# Minibinder variants against the bacterial HigA-family addiction module antidote protein

Target sequence: MNTKTIPEPHPGEILLEEYIKPAGVTPYRVAKDSGISQPTMNQIVNGKRPISTETALRLATYFSTSCELWVNLQKNYDLRIAERDLLPRIQAEVKPLQLGAA

Starting binder sequence: SDKEELKKLLKKMAKVVKKLRKKRDDKDALKEFKELADKVKDLAKKVPGVDEDSFEAMARAFGAGNILRAIFIYQAIKDYDKSL

This is the structural model for those sequences.
């Protein structure tokens, strides 16, 4: 059972596969019409750049979604990656607050 | 009301999603997710101010076999839709 290894999809994958492609447009056209630079859009849809808050507002406006959709997709992805890559070290370095022991 | 029924369906979906995060090939949970996703998609069209396009994207991703995408779209919208 691989429940702890289930990958979070990259927000750019969801943008490309579930919003751009079904709308019958290209990343080029979305970037042009939403004011996102072509290099930024390409990096986002290839999973190499996070969706910033400004980009989230632009995508929400363009696709008529909530801004929270894009922010939450990115936040959930970032948290999952951080739990995998950072949390073990943080737990070794940081002790939980001990309120009842004192 | 349609808004209250949508909330009930979303709560049912949370339980099904929990099962699918543990076992993606749980056939009963997959069938139940499909039924709930279709109902939520259709009902969202009747509730003003709800992000119906994202519920449609969720159902479409699931129907194309992209179960993880569907689950993560669901998670992104279930707690932060201002209409609910």
């Amino acid at each position: 059972m691989n429940t702890k290894t289930i990958p979070e999809p990259h927000p750019g994958e969801i943008l490309l596969e579930e919003y751009i492609k079904p709308a019958g447009v290209t990343p080029y056209r979305v970037a042009k019409d939403s004011g996102i630079s072509q290099p930024t859009m390409n990096q986002i849809v290839n999973g190499k750049r996070p969706i910033s808050t400004e980009t989230a507002l632009r995508l929400a406006t363009y696709f008529s979604t909530s801004c929270e959709l894009w922010v939450n997709l990115q936040k959930n992805y970032d948290l999952r990656i951080a739990e995998r890559d950072l949390l073990p070290r943080i737990q070794a370095e940081v002790k939980p607050l001990q309120l009842g022991a004192a | 009301s349609d808004k209250e029924e949508l909330k009930k369906l979303l709560k049912k979906m949370a339980k099904v999603v929990k099962k699918l995060r543990k076992k993606r090939d749980d056939k009963d949970a997959l069938k139940e997710f499909k039924e709930l996703a279709d109902k939520v998609k259709d009902l969202a069209k009747k509730v003003p101010g709800v992000d119906e396009d994202s519920f449609e994207a969720m159902a479409r991703a699931f129907g194309a076999g992209n179960i993880l995408r569907a689950i993560f779209i669901y998670q992104a919208i279930k707690d932060y839709d201002k209409s609910l």

All structures here, and all verdicts on whether a mutation strengthens, weakens or preserves binding, are computed rather than measured.

## Round 1: Arg69Tyr

Our model suggests that Arg69Tyr greatly hinders recognition of the target compared with the starting design, our first reference. Arg69, on binder helix 4, lies against target Glu13, Ile14, Glu17 and Glu18, and forms salt bridges (pairings of opposite charges) with Glu13 and Glu18.

The variant cannot be placed reliably on the target, so the tyrosine's contacts are unknown. A likely problem is that this acidic patch loses a positive partner and gets nothing in return. We keep Arg69.

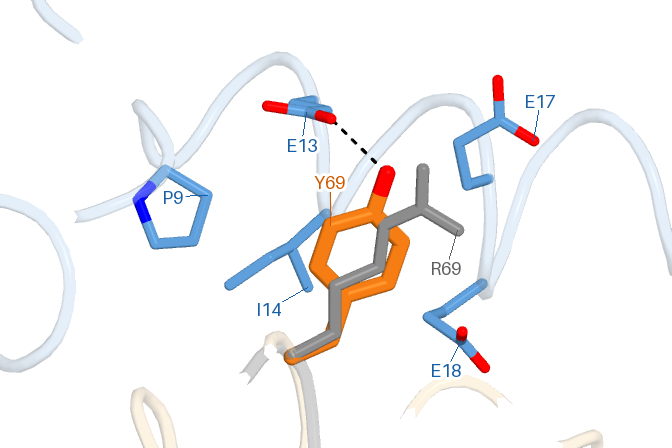
Arg69Tyr, with the old side chain in gray, the new one in orange, and target Pro9, Glu13, Ile14, Glu17 and Glu18 in blue. Only one of the repeated predictions is pictured each time, with dashes for its possible hydrogen bonds; the text follows the consensus of the predictions, so the two can differ.

## Round 2: Arg21Glu

The Arg21Glu variant, set against the reference, is predicted to be a weaker binder. Arg21, on binder helix 1, sits close to target Arg80, so on paper a glutamate would turn repulsion into attraction.

No dependable complex emerges, however, and that contact does not explain the loss. One awkward-looking charge pair is a poor guide to a residue's whole contribution. The reference stands.

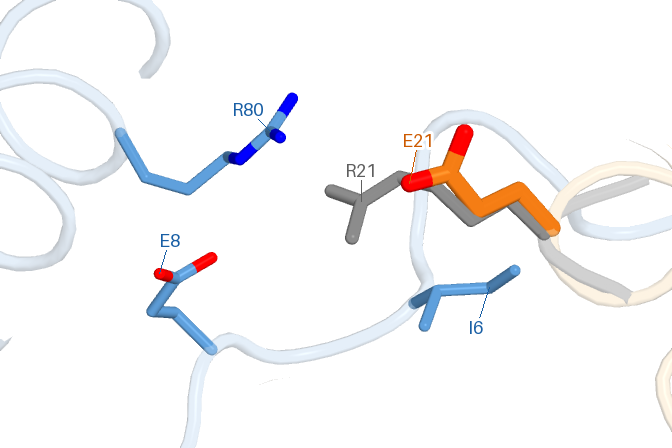
Arg21Glu, laid onto the reference's pose, with target Ile6, Glu8 and Arg80.

## Round 3: Arg60Trp + Phe72Lys

I'd call Arg60Trp + Phe72Lys a heavy loser for predicted binding. Arg60, on binder helix 3, forms a salt bridge with target Glu18, hydrogen-bonds to its backbone and rests on target Pro22. Phe72, on binder helix 4, lies against target Glu8 and Pro9.

One mutation trades a charge for an aromatic ring and the other does the reverse. With the variant's placement uncertain and both changes made together, this round cannot divide the blame. Neither is carried forward.

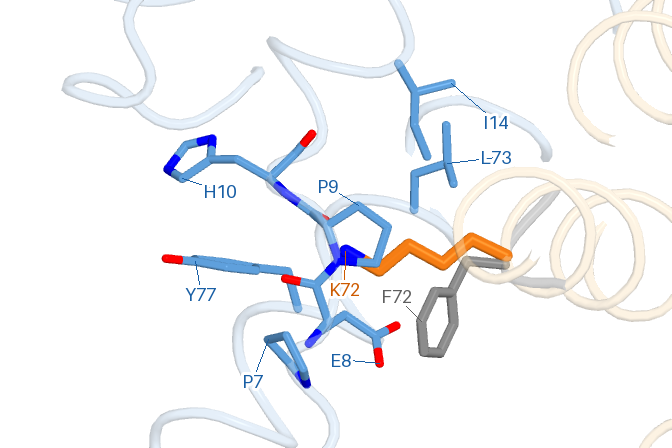
Phe72Lys, overlaid on the reference's pose, with target residues including Glu8, Pro9, Ile14, Leu73 and Tyr77.

## Round 4: Arg69Lys

Arg69Lys on the binder: predicted binding sharply down versus the reference. Lysine keeps the positive charge that faces target Glu13 and Glu18, yet the model finds no convincing arrangement for the complex.

Arginine ends in a broad, flat guanidinium group that donates hydrogen bonds in several directions, whereas lysine is shorter and ends in a compact amine. Reach and geometry therefore seem to matter here as well as charge. Arg69 stays.

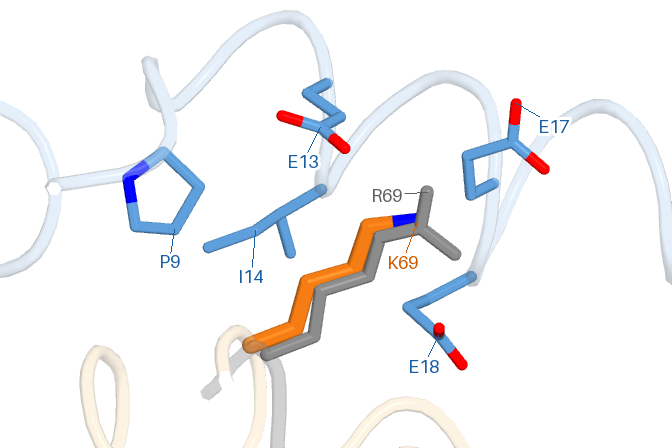
Arg69Lys beside target Pro9, Glu13, Ile14, Glu17 and Glu18.

## Round 5: Gln75Glu

Given Gln75Glu, the model would expect greatly improved binding. Gln75, on binder helix 4, only grazes target Asn76, while the glutamate forms a salt bridge with target Arg80. Elsewhere, binder Asp51 gains contact with target Ser66.

Glutamine and glutamate are nearly the same size, so the benefit probably comes from putting a negative charge within reach of the target's arginine. The Gln75Glu variant becomes the reference.

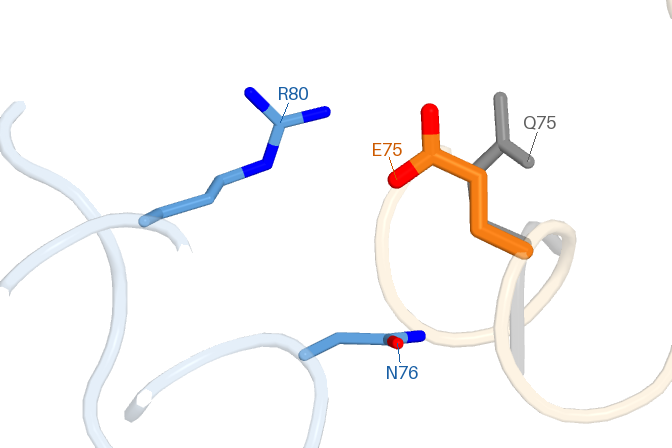
Gln75Glu with target Asn76 and Arg80.

## Round 6: Asp25Gln + Arg69Lys

Our model suggests that Asp25Gln + Arg69Lys strongly hinders recognition of the target. Binder position 25 lies in a loop and makes no lasting target contact as either residue. Binder Lys69 keeps the salt bridge to target Glu13 and touches Pro9, but gives up the arginine's bridge to Glu18 and its contact with Glu17.

Since Arg69Lys alone fares badly in round 4, it is the likelier cause, perhaps because target Glu18 loses a partner. Both mutations are dropped.

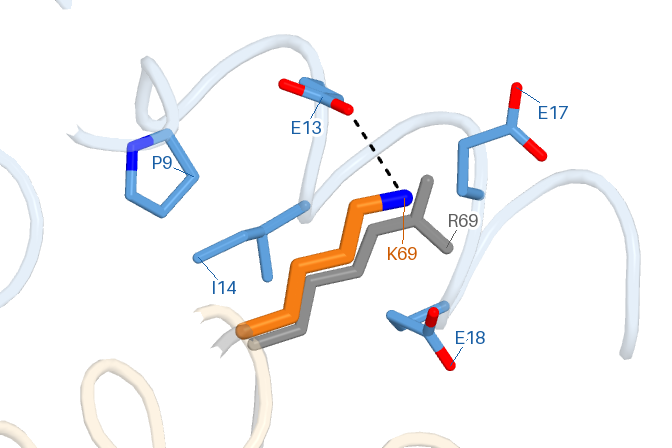
Arg69Lys among target Pro9, Glu13, Ile14, Glu17 and Glu18.

## Round 7: Ala57Lys + Arg60Tyr

Set against the reference, the Ala57Lys + Arg60Tyr variant is a weaker binder in the model. Both positions are on binder helix 3. Lys57 keeps the alanine's contact with target Tyr19 and also reaches Glu18. Binder Tyr60 merely brushes target Glu18, losing the arginine's hydrogen bond to that backbone and its contact with Pro22. Binder Ala61 also comes away from target Glu18.

These losses plausibly outweigh the lysine's added contact, although neither mutation is tested alone. The reference is unchanged.

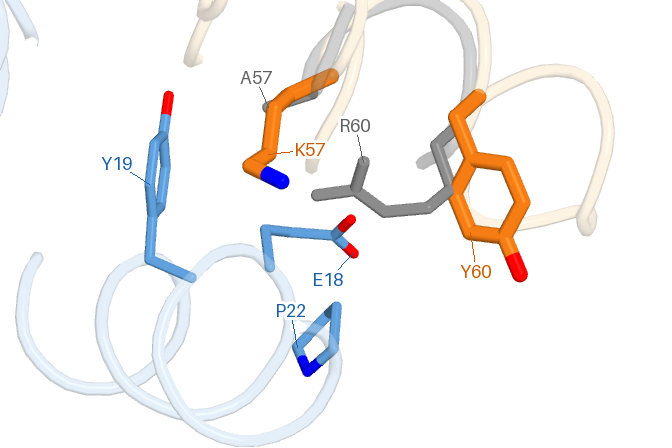
Ala57Lys + Arg60Tyr with target Glu18, Tyr19 and Pro22.

## Round 8: Arg69Tyr

I'd call Arg69Tyr, now in the binder carrying Glu75, a loser by a wide margin for predicted binding. The arginine's salt bridges to target Glu13 and Glu18 are again removed, and again no trustworthy complex results. Pairing a charge with target Arg80 apparently cannot make up for leaving these glutamates unattended. We keep the reference.

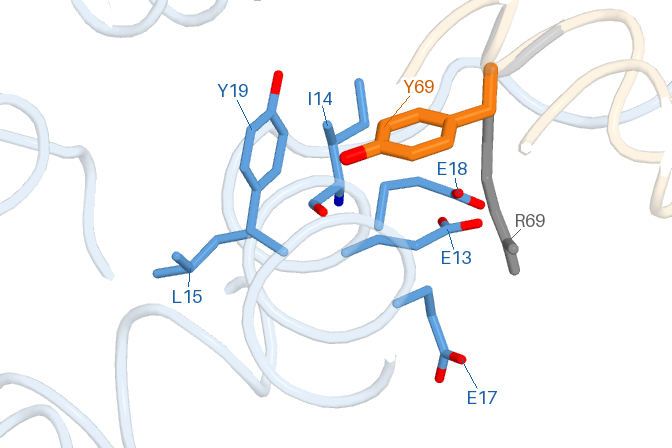
Arg69Tyr, superposed on the reference's pose, with target residues including Glu13, Ile14, Glu17 and Glu18.

## Round 9: Ala76Leu

Ala76Leu on the binder sends predicted binding far below the reference. Ala76, on binder helix 4, nestles against target Asn72 and Leu73, and its backbone hydrogen-bonds to that asparagine.

The variant's binding geometry is unresolved, but such a close backbone approach suggests little spare room. Leucine's branched side chain may hold the two surfaces apart. Ala76 is retained.

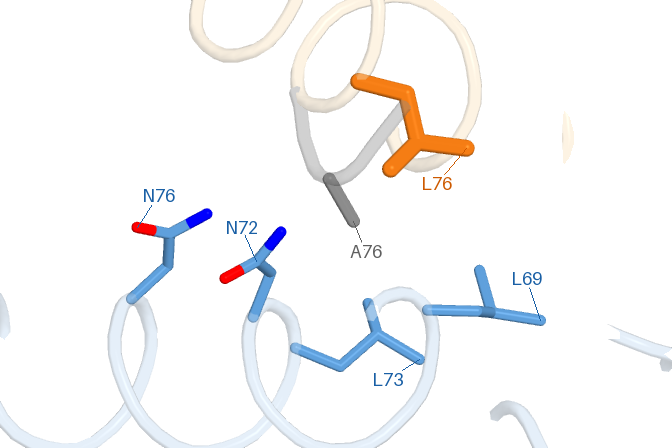
Ala76Leu with target Leu69, Asn72, Leu73 and Asn76.

## Round 10: Ala76Met + Ile77Val

Given Ala76Met + Ile77Val, the model would expect greatly diminished binding. On binder helix 4, methionine enlarges the residue facing target Asn72 and Leu73, while valine shortens the one resting on target Leu69.

There is no reliable structure to inspect. Crowding at binder position 76 would agree with round 9, even though methionine is more flexible than leucine, but lost packing at position 77 could contribute too. Neither mutation is kept.

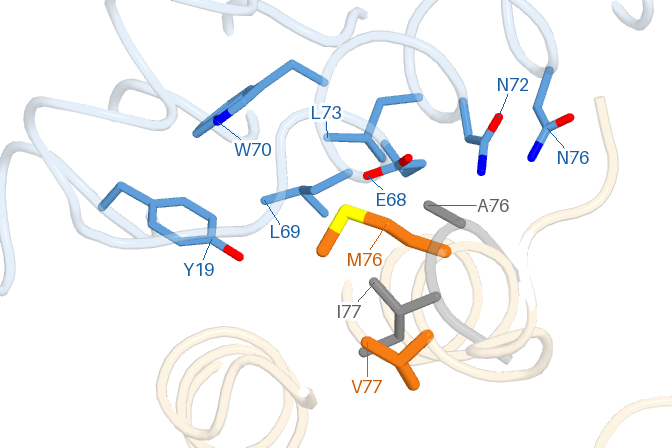
Ala76Met + Ile77Val, laid onto the reference's pose, with target residues including Leu69, Asn72 and Leu73.

## Round 11: Asp53Leu

Our model suggests that Asp53Leu enhances recognition of the target. Asp53, on binder helix 3, makes only glancing contact with target Phe63 and Ser64. Leucine settles against target Tyr19 and Phe63, and binder Arg60 regains a salt bridge with target Glu18 that the reference lacks.

A carboxylate is costly to pull out of water and gains little from an aromatic surface, so a nonpolar residue probably suits this spot better. Leu53 joins Glu75 in the new reference.

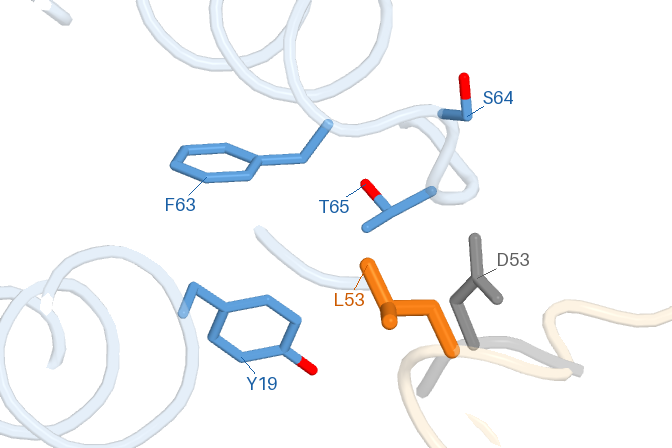
Asp53Leu with target Tyr19, Phe63, Ser64 and Thr65.

## Round 12: Leu68Arg + Arg69Ser

The Leu68Arg + Arg69Ser variant, set against the reference, is predicted to be a stronger binder. On binder helix 4, Leu68 contacts target Glu8 and Pro9. The arginine replacing it lies along target Ile6 and Pro7 and forms a salt bridge with Glu13. Binder Ser69 still touches target Glu18, though the old salt bridges from this position are gone, and binder Asn66 now hydrogen-bonds to that glutamate.

The rest of the interface shifts too. Binder Tyr80 gains contact with target Glu68, and binder Glu75 approaches the like-charged target Glu8. Binder Arg21 and Leu53 lose their packing against target Arg80 and Phe63, respectively, and binder Arg60 loses its salt bridge.

Why can the binder spare Arg69 now? A reasonable inference is that its Arg68 and Asn66 share the old job of partnering the target's glutamates. The credit belongs to the pair of mutations, and both enter the reference.

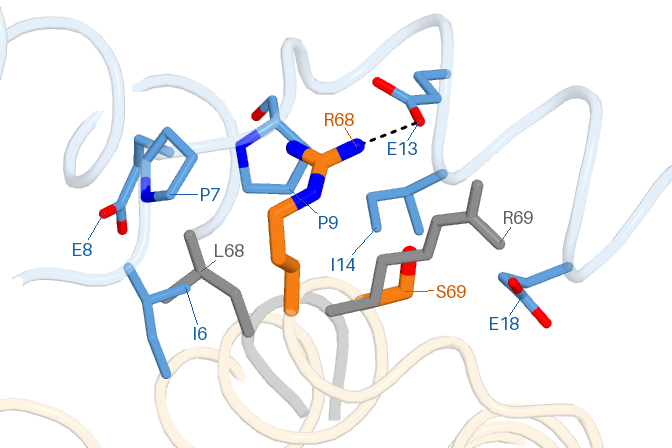
Leu68Arg + Arg69Ser with target residues including Ile6, Pro7, Glu13 and Glu18.

## Round 13: Lys22Met + Leu53Pro

I'd call Lys22Met + Leu53Pro roughly neutral for predicted binding. Position 22, on binder helix 1, hardly reaches target Lys4 as either residue. In the current reference, binder Leu53 rests on target Ser64, and proline does the same.

Proline often disrupts helices, but this position lies near the start of binder helix 3, where its ring is generally easier to accommodate. With no clear advantage, neither mutation is adopted.

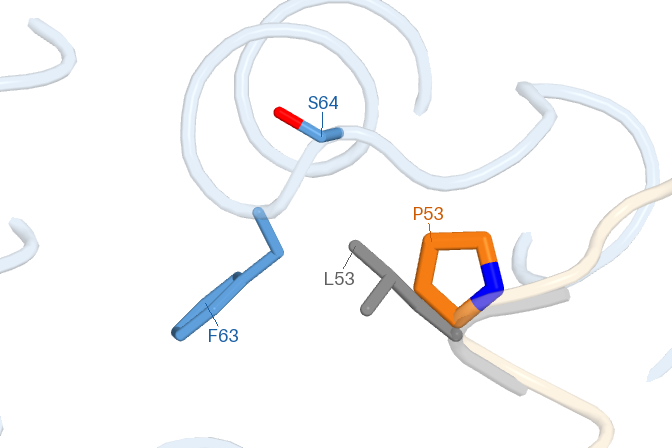
Leu53Pro with target Phe63 and Ser64.

## Round 14: Phe72His

Phe72His on the binder: predicted binding about flat versus the reference. Binder Phe72 now sits among target Glu8, Pro9, Ile14, Leu73, Asn76 and Tyr77. The smaller, more polar histidine keeps only the packing with Glu8 and Pro9, but adds hydrogen bonds to target Glu8 and the backbone of Pro7. Binder Glu75 is also no longer close to target Glu8.

Polar gains seem to offset the lost packing. The reference keeps Phe72.

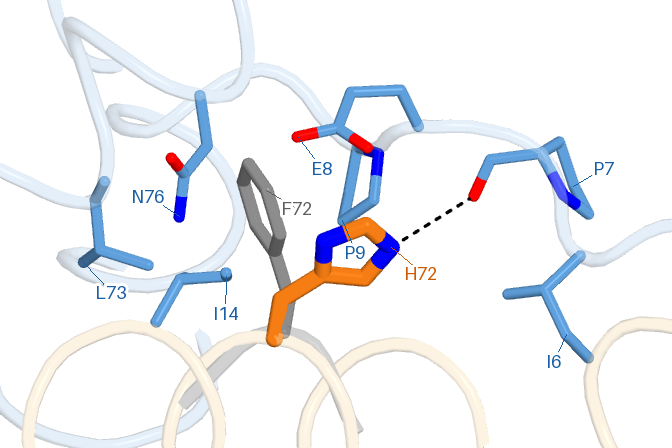
Phe72His with target residues including Pro7, Glu8, Pro9, Ile14 and Leu73.

## Round 15: Leu20Phe

Given Leu20Phe, the model would expect diminished binding. Leu20, on binder helix 1, just skims target Ile6, and phenylalanine makes no persistent target contact. The like-charge approach of binder Glu75 to target Glu8 disappears, which should help if anything.

The contacts therefore do not explain the result. The larger ring might disturb the binder's own packing, but that is conjecture. Leu20 stays.

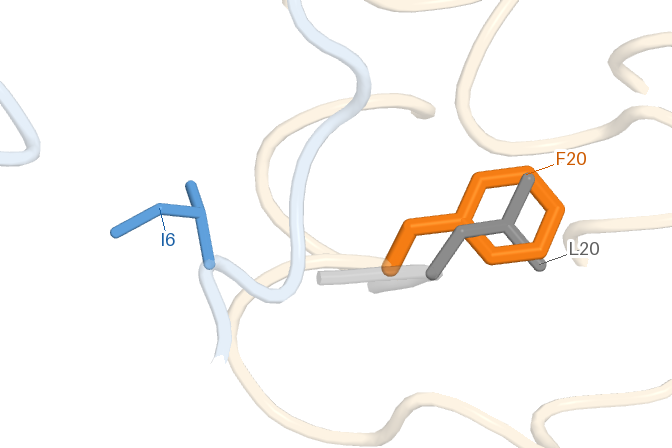
Leu20Phe with target Ile6.

## Round 16: Arg21Gln + Asp51Gln

Our model suggests that Arg21Gln + Asp51Gln severely hinders recognition of the target. In this reference, binder Arg21 forms a salt bridge with target Glu8 while remaining near Arg80. Glutamine loses that bridge and scarcely meets target Arg80. In a binder loop, Gln51 preserves the aspartate's hydrogen bonds to target Ser66 and its contact with Thr65, but no longer packs against Ser66.

Binder Asn66 and Ser69 also lose their contacts with target Glu18, and binder Ser54 leaves target Leu69, although binder Leu53 regains target Phe63. The cost may reflect this wider loosening and cannot be assigned to either mutation. Both are discarded.

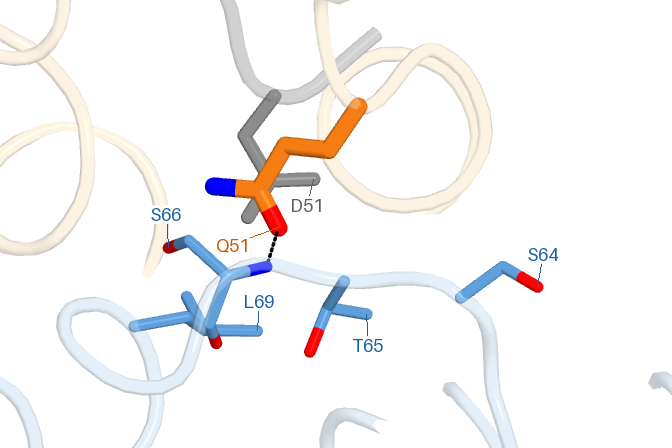
Asp51Gln with target Ser64, Thr65, Ser66 and Leu69.

## Round 17: Asp51Met + Arg68Pro

Set against the reference, the Asp51Met + Arg68Pro variant is expected to be a much weaker binder. Binder Met51 touches target Thr65 but loses the hydrogen bonds to Ser66. Binder Pro68 lies against target Ile6, Pro7 and Pro9 but cannot form the salt bridge to Glu13. Binder Ser54 loses contact with target Leu69.

New contacts appear between binder Arg21 and target Arg80, and between binder Arg24 and target Lys4, the latter including a backbone hydrogen bond. They apparently fail to replace the polar interactions lost at the mutated sites, either of which could matter. The reference stands.

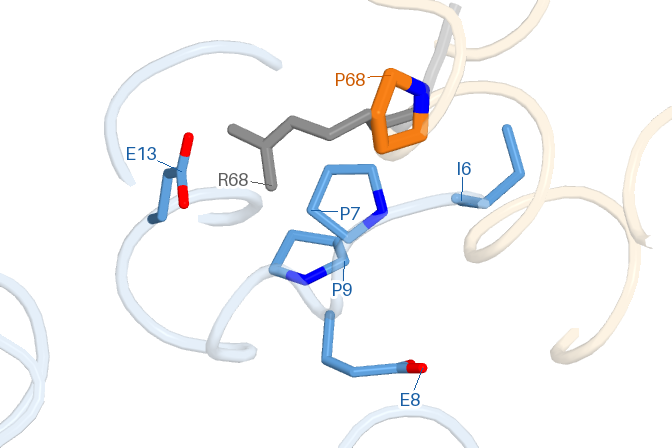
Arg68Pro with target Ile6, Pro7, Glu8, Pro9 and Glu13.

## Round 18: Lys23Arg

I'd call Lys23Arg about neutral for modelled binding. Lys23, in a binder loop, has only marginal contact with target Lys4. Arginine brings its positive charge near that lysine without an evident penalty, perhaps because water screens the repulsion at the edge of the interface. The mutation is not carried forward.

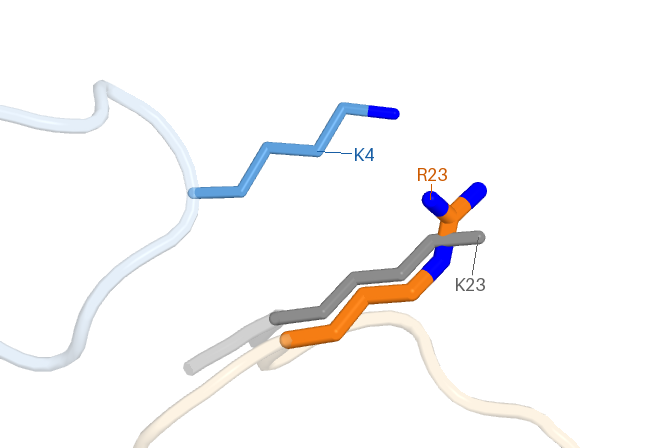
Lys23Arg with target Lys4.

## Round 19: Phe72Lys

Phe72Lys on the binder leaves predicted binding about level with the reference. Lysine retains contact with target Glu8, Pro9 and Ile14 and forms a salt bridge with Glu8. It gives up the ring's contacts with target Leu73, Asn76 and Tyr77 and comes near the positive Arg80. Meanwhile, target Glu8 loses both its bridge to binder Arg21 and its unfavorable proximity to binder Glu75.

These changes appear to cancel, and Phe72 stays. The result casts suspicion on Arg60Trp in round 3, though the different reference there prevents a firm conclusion.

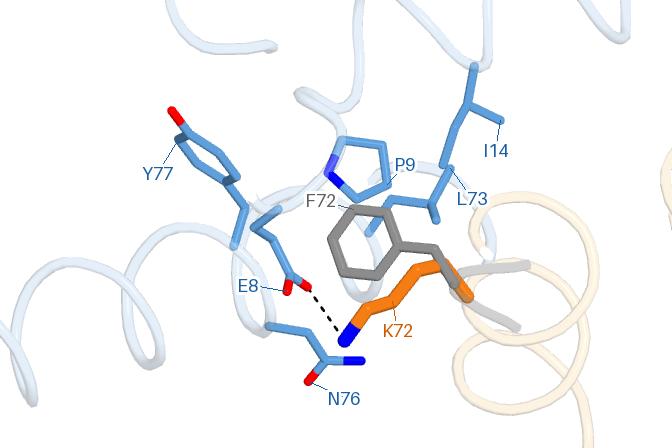
Phe72Lys with target Glu8, Pro9, Ile14, Leu73, Asn76 and Tyr77.

## The design with Asp53Leu + Leu68Arg + Arg69Ser + Gln75Glu

The best design overall is the reference set in round 12. It is predicted to bind far better than the starting design, and its interface is modelled with confidence.

Final binder sequence: SDKEELKKLLKKMAKVVKKLRKKRDDKDALKEFKELADKVKDLAKKVPGVDELSFEAMARAFGAGNIRSAIFIYEAIKDYDKSL

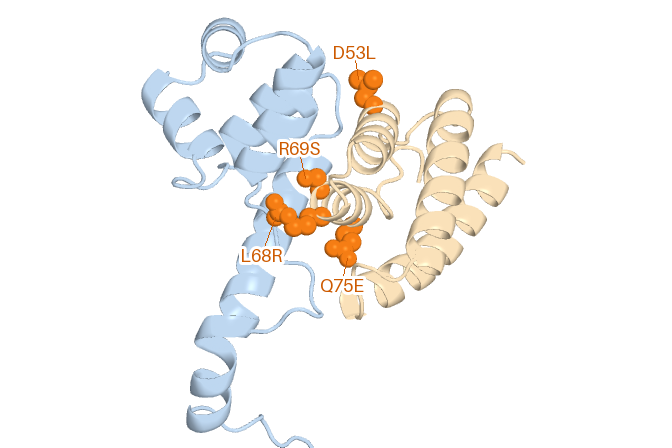
The whole final complex, with the target in pale blue, the binder in pale orange, and the side chains of Asp53Leu + Leu68Arg + Arg69Ser + Gln75Glu as orange spheres.

## What this target wants from a binder

The predictions favor an interface carried mainly by binder helices 3 and 4, with well-placed charges. An acidic residue at binder position 75, facing target Arg80, gives the largest predicted gain. Target Glu13 and Glu18 both appear to need polar partners, supplied by binder Arg69 or, better, by Arg68 with Ser69 and support from Asn66.

Around these charges, the predictions favor a small residue at binder position 76 and a nonpolar one at 53. Binder position 72 makes broad contact yet accepts phenylalanine, histidine or lysine, apparently trading packing for polar bonds. The favored binder also keeps Arg21 near target Glu8, its Asp51 hydrogen-bonded to target Ser66, and its Arg60 on the backbone of target Glu18, though the evidence for the last two comes only from paired mutations.

On the binder, the predictions argue against tyrosine or lysine in place of Arg69 when nothing else takes over its role, added bulk at 76, glutamate at 21 and phenylalanine at 20.